The starting design is a 65-residue minibinder whose two helices lie across the strands of its target, a DUF3617 family protein from Sphingomonas.

Target: MIAAAAAALLSGCSDDAPVKQEETTASKLTAGQYQASWKVNQVRSVDKTTPATKLKQDAAGTSTACIAADGTIDPALFAEDGDSCKTDNAYVRNGRMSMDLTCRRKGQGGEVRQSVSGTFTADSLDTEVSTTTYLSGSGDYAMSRAITAKRVGECAPAAPAEKKA

Starting binder: QFFLFNLLMEKIVDELYFSVNDIKNDVQRRAKTRRNPRESQYIQHFLRQILQFLKRLMDELDKQQ

A model of the two together, with the target as the first chain:
């Protein structure tokens, strides 16, 4: 029995050791530019017409948006491309987060709602986004996306945020 | 004494927030497979008002320190 041998045999039997990065339980996200990777898990019509989105199951892509110094997450991180979104609710505490967005699509009556739920660390997000639509015409759909994001630097590559107008 | 009560209250409000949020998301998800989506939309709106209240309460708890 050797104490050094016991230390060398830390074969990861600790249940906490394989616990993800969210173990850090960051209380807020670091400000900066985040790059999101998203994948559409499901898209379905809810009115038996062609969904009013170009996204299909298994579509994937990226987006970029900023998180402000006060921890405010730009809703563009989760928006469908081309939508203008407002955050109705945001709750970002203790490594867990949720956001509700109301989005408008140019040329489309009605609204697209995004429900974001997930976890975060100081520099990353791991979320599921559920999309529900209330369109004035046909094309209502429901969609689920997995969206992960990672801090990649400062917003607008060293562009000073001092310009506030 | 007051710090302990504040910490406990923050924990309770945090847990309640995510519990209500989970219910809201479940209602939203089920509404698109049910016959009455507009009733679901009304319920979702009500639950969102509760979420906004809980967040405001949490913000006030944070300010008391």
């Amino acid at each position: 029995m050797i104490a050094a041998a016991a230390a060398a045999l830390l074969s990861g039997c600790s249940d906490d050791a394989p616990v993800k990065q969210e173990e850090t339980t960051a209380s807020k996200l670091t400000a900066g530019q985040y790059q999101a990777s998203w994948k559409v898990n499901q898209v379905r019509s809810v009115d038996k017409t062609t969904p009013a989105t170009k996204l299909k199951q298994d579509a994937a892509g990226t987006s970029t948006a900023c998180i402000a110094a006060d921890g405010t997450i730009d809703p563009a991180l989760f928006a469908e491309d081309g939508d203008s979104c407002k955050t109705d609710n945001a709750y970002v505490r203790n490594g867990r987060m949720s956001m509700d967005l109301t989005c408008r699509r140019k040329g489309q009556g009605g609204e697209v709602r995004q429900s974001v739920s997930g976890t975060f660390t100081a520099d990353s997000l791991d979320t599921e986004v559920s999309t529900t639509t209330y369109l004035s015409g046909s094309g209502d759909y429901a969609m689920s996306r997995a969206i992960t994001a990672k801090r990649v630097g400062e917003c607008a590559p060293a562009a000073p945020a001092e310009k506030k107008a | 004494q007051f710090f302990l009560f504040n910490l406990l209250m923050e924990k309770i409000v945090d847990e309640l927030y995510f519990s209500v949020n989970d219910i809201k998301n479940d209602v939203q998800r089920r509404a698109k497979t049910r016959r009455n989506p507009r009733e679901s939309q009304y319920i979702q709106h009500f639950l969102r008002q509760i979420l906004q209240f809980l967040k405001r309460l949490m913000d006030e708890l944070d300010k008391q320190q």

The binder's Asp14, Tyr17 and Phe18 gather around target Tyr91, while its charged residues pair with target Arg93 and Asp100. The loop between the helices reaches target Thr132. All structures and binding effects here are computed, not measured, and may be mistaken. Mutations are always in the binder, and each mutant is compared with the parent, the best design so far.

## F18I, R48K, L51K

Binder Phe18 rests on target Tyr91, Arg96 and Met97, while Arg48 pairs with target Asp100 and Leu51 grazes it. What do these mutations do?

Predicted affinity falls sharply, and the model finds no reliable placement. Losing the aromatic ring may matter, but the mutations cannot be separated.

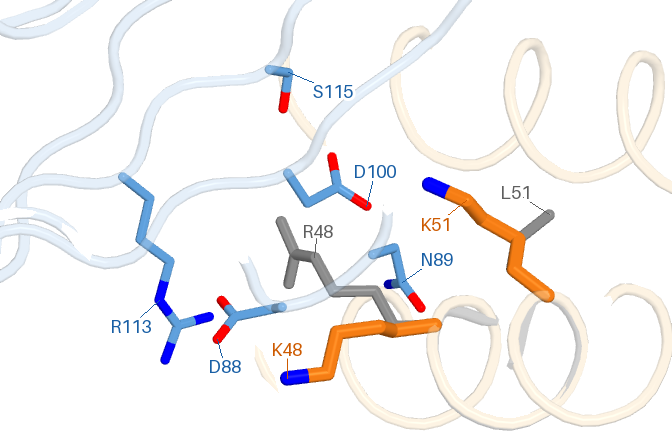
R48K and L51K laid onto the parent's pose near target Asp100 and Arg113, with old side chains gray, new ones orange and target residues blue. In every panel, a dashed line is a polar contact in that particular model; some don't hold up in repeat predictions, and the text doesn't count them.

## D14M, F18A, Q28M

Binder Asp14 hydrogen-bonds to target Tyr91, and Gln28 to target Thr132. What if both become methionine and Phe18 becomes alanine?

Predicted binding is far weaker, with no dependable pose. Methionine is a poor hydrogen-bond partner, and alanine probably leaves a gap.

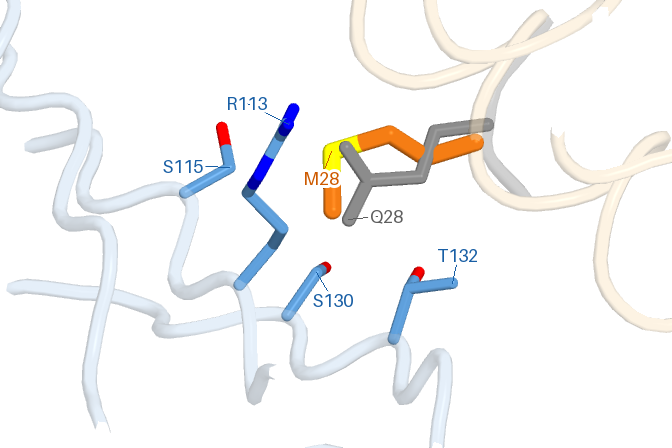
Q28M near target Arg113 and Thr132.

## R48L, Q52R

How does the binder fare without Arg48's salt bridge to target Asp100, and with arginine replacing Gln52 against target Asn89?

Predicted affinity hardly moves. Both new side chains only brush the target, suggesting that this bridge is dispensable.

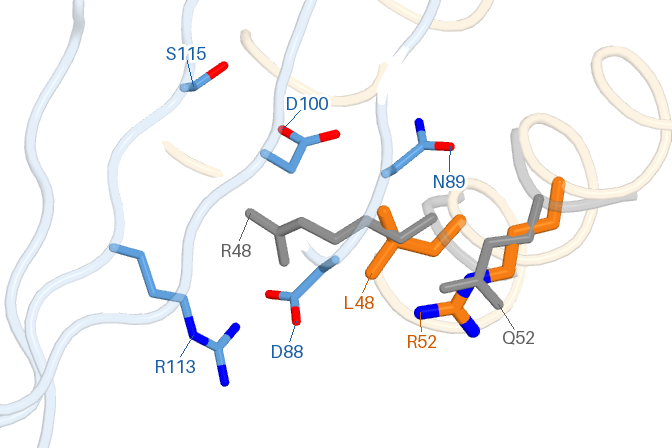
R48L and Q52R near target Asn89 and Asp100.

## N25D, R48Y, L51W

Binder Asn25 hydrogen-bonds to target Ser117, while Arg48 and Leu51 face target Asp100. What follows from an acid and two aromatics here?

The mutant is much less likely to bind, by the model, and has no convincing pose. Crowding by the rings is one possible cause.

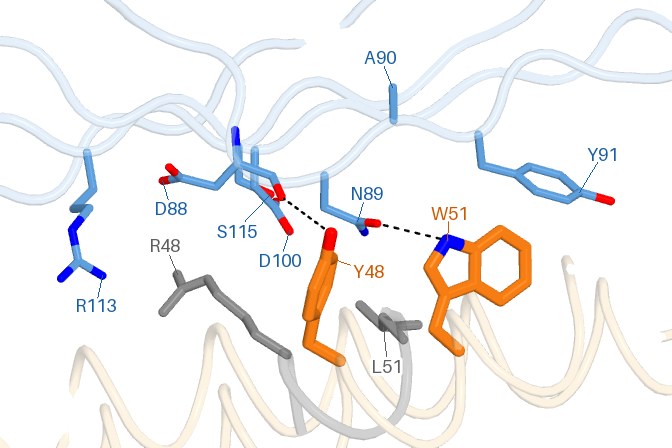
R48Y and L51W near target Asn89 and Asp100.

## Y17F, K24H

Binder Tyr17 lies against target Tyr91, and Lys24 pairs with target Asp100. How do phenylalanine and histidine compare?

Predicted binding is weaker, and the pose shifts. Phe17 touches target Tyr91 and Ser98, but His24, shorter and mostly neutral, loses the salt bridge, which may explain the decline.

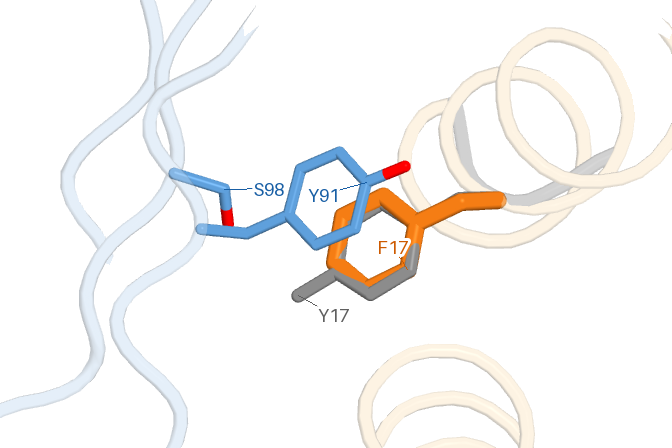
Y17F near target Tyr91 and Ser98, with the parent laid onto the mutant's pose.

## E10Q, K32Q

Binder Glu10 pairs with target Arg93, while Lys32 touches target Val46, Thr132 and the Thr133 backbone. What if both become glutamine?

Predicted affinity rises, and this mutant becomes the parent. Gln10 hydrogen-bonds to Arg93, while Gln32 makes only light contact. These contacts do not explain the gain.

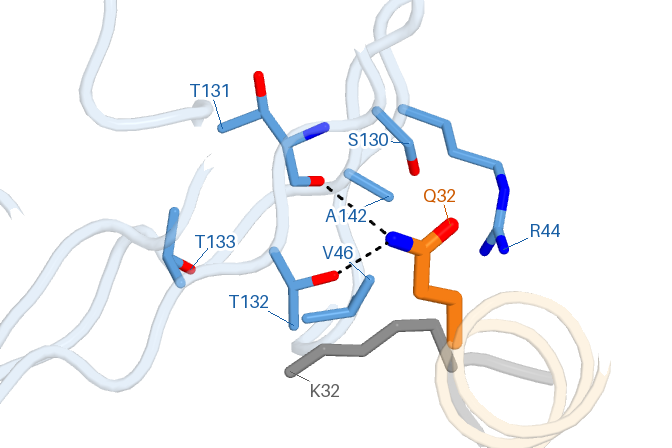
K32Q near target Val46, Thr132 and Ala142.

## D14V, F18L

Can aliphatic side chains stand in for binder Asp14 and Phe18 beside target Tyr91?

The pair is predicted to destabilize the complex severely, leaving no trustworthy pose. Valine cannot make the hydrogen bond, and leucine probably fits less well than a flat ring.

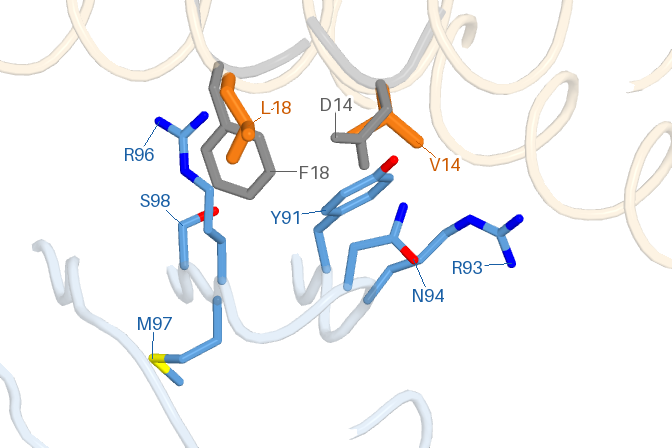
D14V and F18L laid onto the parent's pose near target Tyr91 and Arg96.

## E15Y, R29D

Binder Glu15 skims target Arg96, and Arg29 has no lasting contact. What do tyrosine and aspartate bring?

Predicted binding is about the same. Neither engages the target, which probably explains the tolerance.

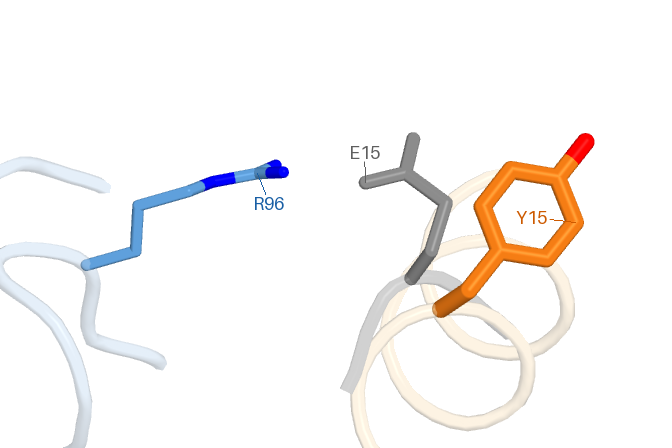
E15Y near target Arg96.

## Q10I, F18P, Q44F

Binder Gln10 hydrogen-bonds to target Arg93, Phe18 sits against target Tyr91, and Gln44 grazes target Tyr134. What happens when all three change?

Predicted affinity drops steeply. Ile10 loses the hydrogen bond, Phe44 merely brushes target Arg113, and Pro18 no longer packs against target Met97. Proline may also strain the helix.

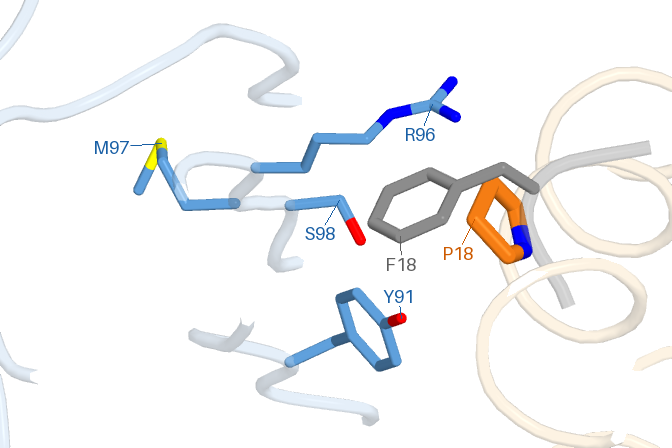
F18P near target Tyr91, Arg96 and Met97.

## A31G, R48D

Binder Ala31 has no steady partner, while Arg48 now lies against target Asn89, near Arg113. What comes of glycine and a charge reversal?

Predicted binding is stronger, so both mutations are kept. Gly31 grazes target Tyr134, and Asp48 hydrogen-bonds to Asn89. Relieving repulsion from Arg113 may help, although the acid now sits near target Asp100.

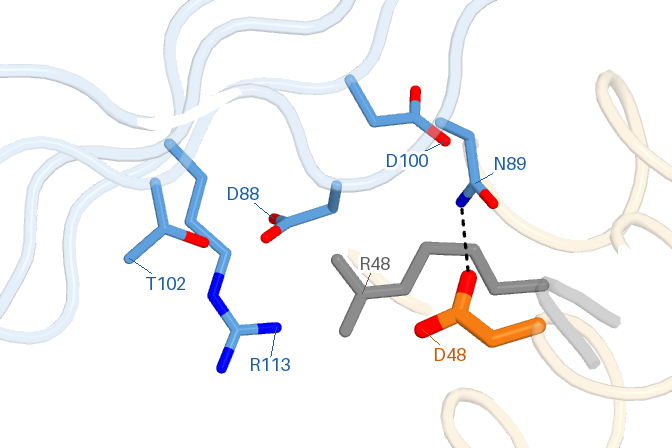
R48D near target Asn89, Asp100 and Arg113.

## Q28A, P37K, R56A

Binder Gln28 now hydrogen-bonds to target Arg113 and lies against Thr132 and Tyr134; Pro37 and Arg56 have no regular partners. How does this trio fare?

It is predicted to stabilize the complex and becomes the parent. Ala28 keeps only slight contact and Ala56 has none, but binder Lys37 and Gln41 now press on Tyr134, perhaps outweighing the lost bond.

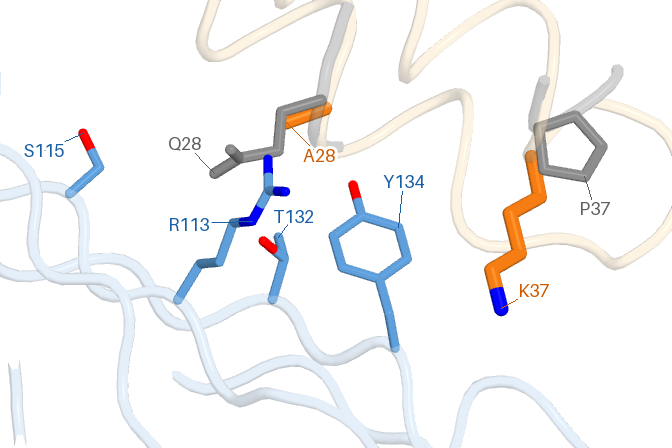
Q28A and P37K near target Thr132 and Tyr134.

## Q1N, Q52R

Binder Gln1 is free of the target, and Gln52 just reaches target Asn89. Do these mutations matter?

Predicted affinity is essentially unchanged. Asn1 stays free and Arg52 skims target Asp88 and Asn89, so both seem peripheral.

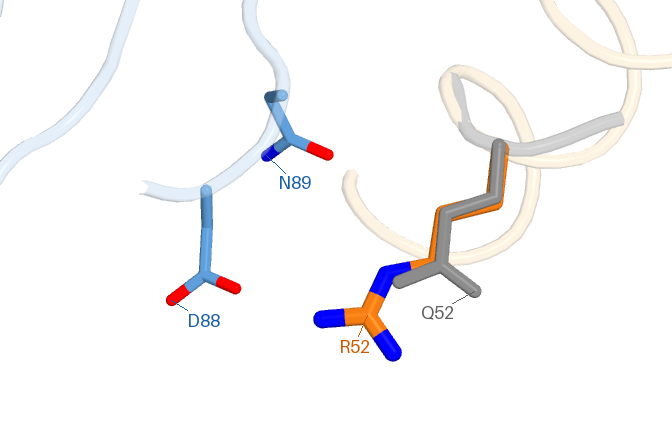
Q52R near target Asp88 and Asn89.

## A28L, G31R

Binder Ala28 brushes target Thr132 and Tyr134, while Gly31 now lacks steady contact. What do larger side chains do?

By the model, binding is less likely. Leu28 meets Thr132 and Arg31 finds no partner, while binder Gln32 loses its hold on target Thr132 and Tyr141. The bulk may displace the loop.

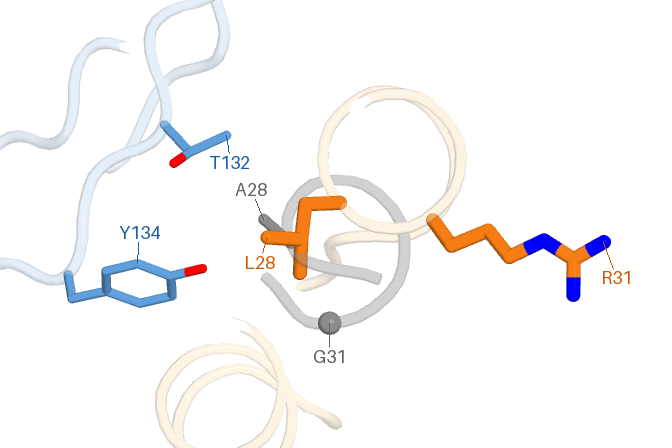
A28L and G31R near target Thr132 and Tyr134.

## D14Y, Q41W

Binder Asp14 hydrogen-bonds to target Tyr91, and Gln41 rests on target Tyr134. How do aromatics compare?

Predicted binding is much weaker. Trp41 still touches Tyr134, but Tyr14 lies against target Arg96 without the Tyr91 bond, a plausible cause.

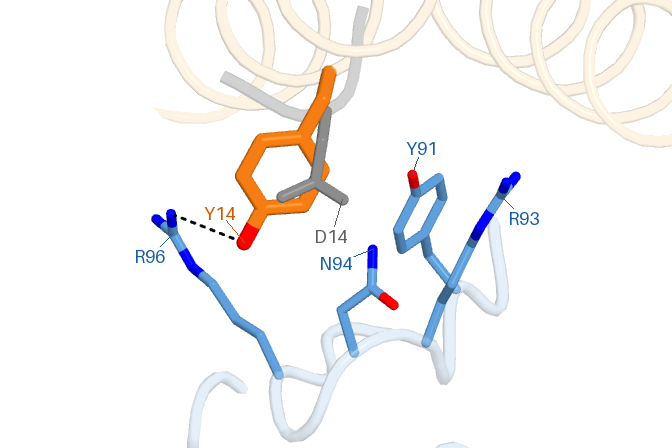
D14Y near target Tyr91 and Arg96.

## Y17F, F18V

Binder Tyr17 now hydrogen-bonds to the target's Asn89 backbone and flanks Tyr91 alongside Phe18. What if both are trimmed?

Predicted affinity falls a long way. Phe17 lacks the hydroxyl for that bond, and Val18 loses its packing on target Met97; both losses may contribute.

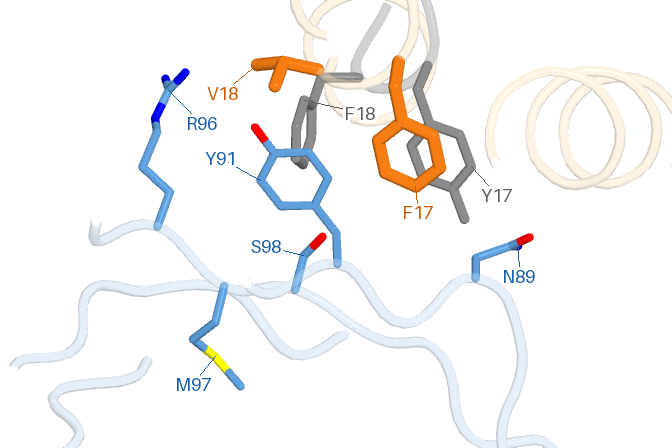
Y17F and F18V near target Asn89, Tyr91 and Met97.

## F2N, N21A, N36G

Binder Asn21 lightly touches target Ser98 and Asp100, while Phe2 and Asn36 have no steady contacts. What results from changing them?

Predicted affinity rises, making this the parent. Of the new residues, only Ala21 grazes the target, at Ser98. Binder Phe18 now also packs on Ser98 and Asp14 pairs with target Arg93, so alanine may allow closer seating.

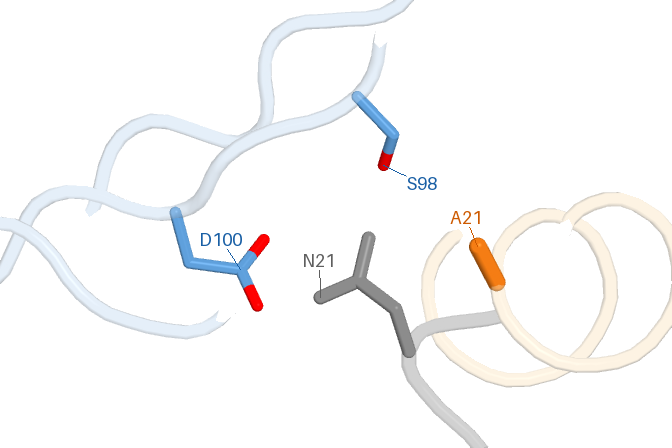
N21A near target Ser98 and Asp100.

## L7F, Q41R

Binder Leu7 has no target partner, and Gln41 lies on target Tyr134. What do phenylalanine and arginine offer?

Predicted binding stays level. Phe7 remains unengaged. Arg41 keeps Tyr134 and pairs with target Glu111, but repulsion from target Arg113 may cancel the benefit.

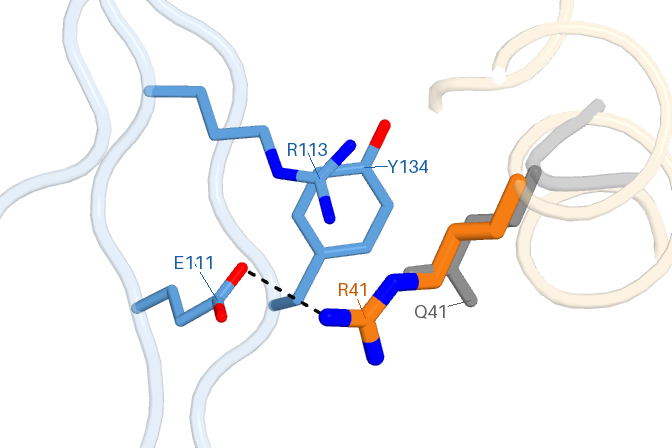
Q41R near target Glu111, Arg113 and Tyr134.

## Q32H, K37S

Binder Gln32 now touches target Arg44, Thr132, Thr133 and Ala142, while Lys37 engages target Thr133, Tyr134 and Asp140. Can histidine and serine substitute?

The change is predicted to destabilize the complex. His32 keeps the Thr133 backbone bond and meets Tyr134, but Ser37 only grazes Tyr134. Losing the Asp140 salt bridge is a likely contributor.

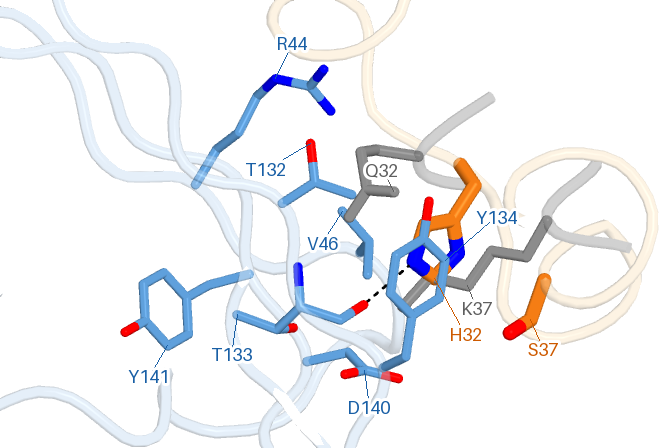
Q32H and K37S near target Thr133, Tyr134 and Asp140.

## What the target wants

The best design carries F2N, E10Q, N21A, Q28A, A31G, K32Q, N36G, P37K, R48D and R56A. Its modelled interface is confident, and its predicted binding is far stronger than the starting design's.

Final binder: QNFLFNLLMQKIVDELYFSVADIKNDVARRGQTRRGKRESQYIQHFLDQILQFLKALMDELDKQQ

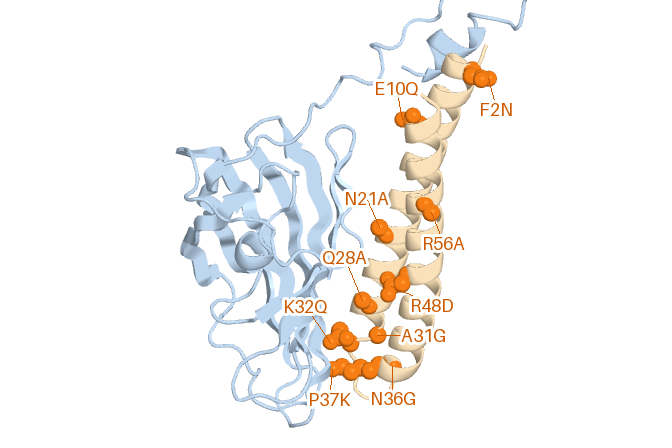
The final complex, with the target pale blue, the binder pale orange and mutated side chains as orange spheres.

The predictions favor keeping the binder's cluster around target Tyr91: a small acid at 14 that also reaches target Arg93, tyrosine at 17 for the target's Asn89 backbone, and phenylalanine at 18 across target Arg96, Met97 and Ser98. Every mutant altering these positions has weaker predicted binding, though none changes one alone.

Elsewhere they favor binder Gln10 beside target Arg93, Lys24 paired with target Asp100, and Asp48 bonded to target Asn89. Around the loop, binder Gln32 suits target Thr132 and Thr133, while the long, positive Lys37 suits target Tyr134 and Asp140.

Small side chains are favored at binder positions 21, 28 and 31. The predictions argue against replacing Phe18 with an aliphatic residue, giving up the acid at 14, or adding bulk at 28 and 31 together or at 48 and 51 together.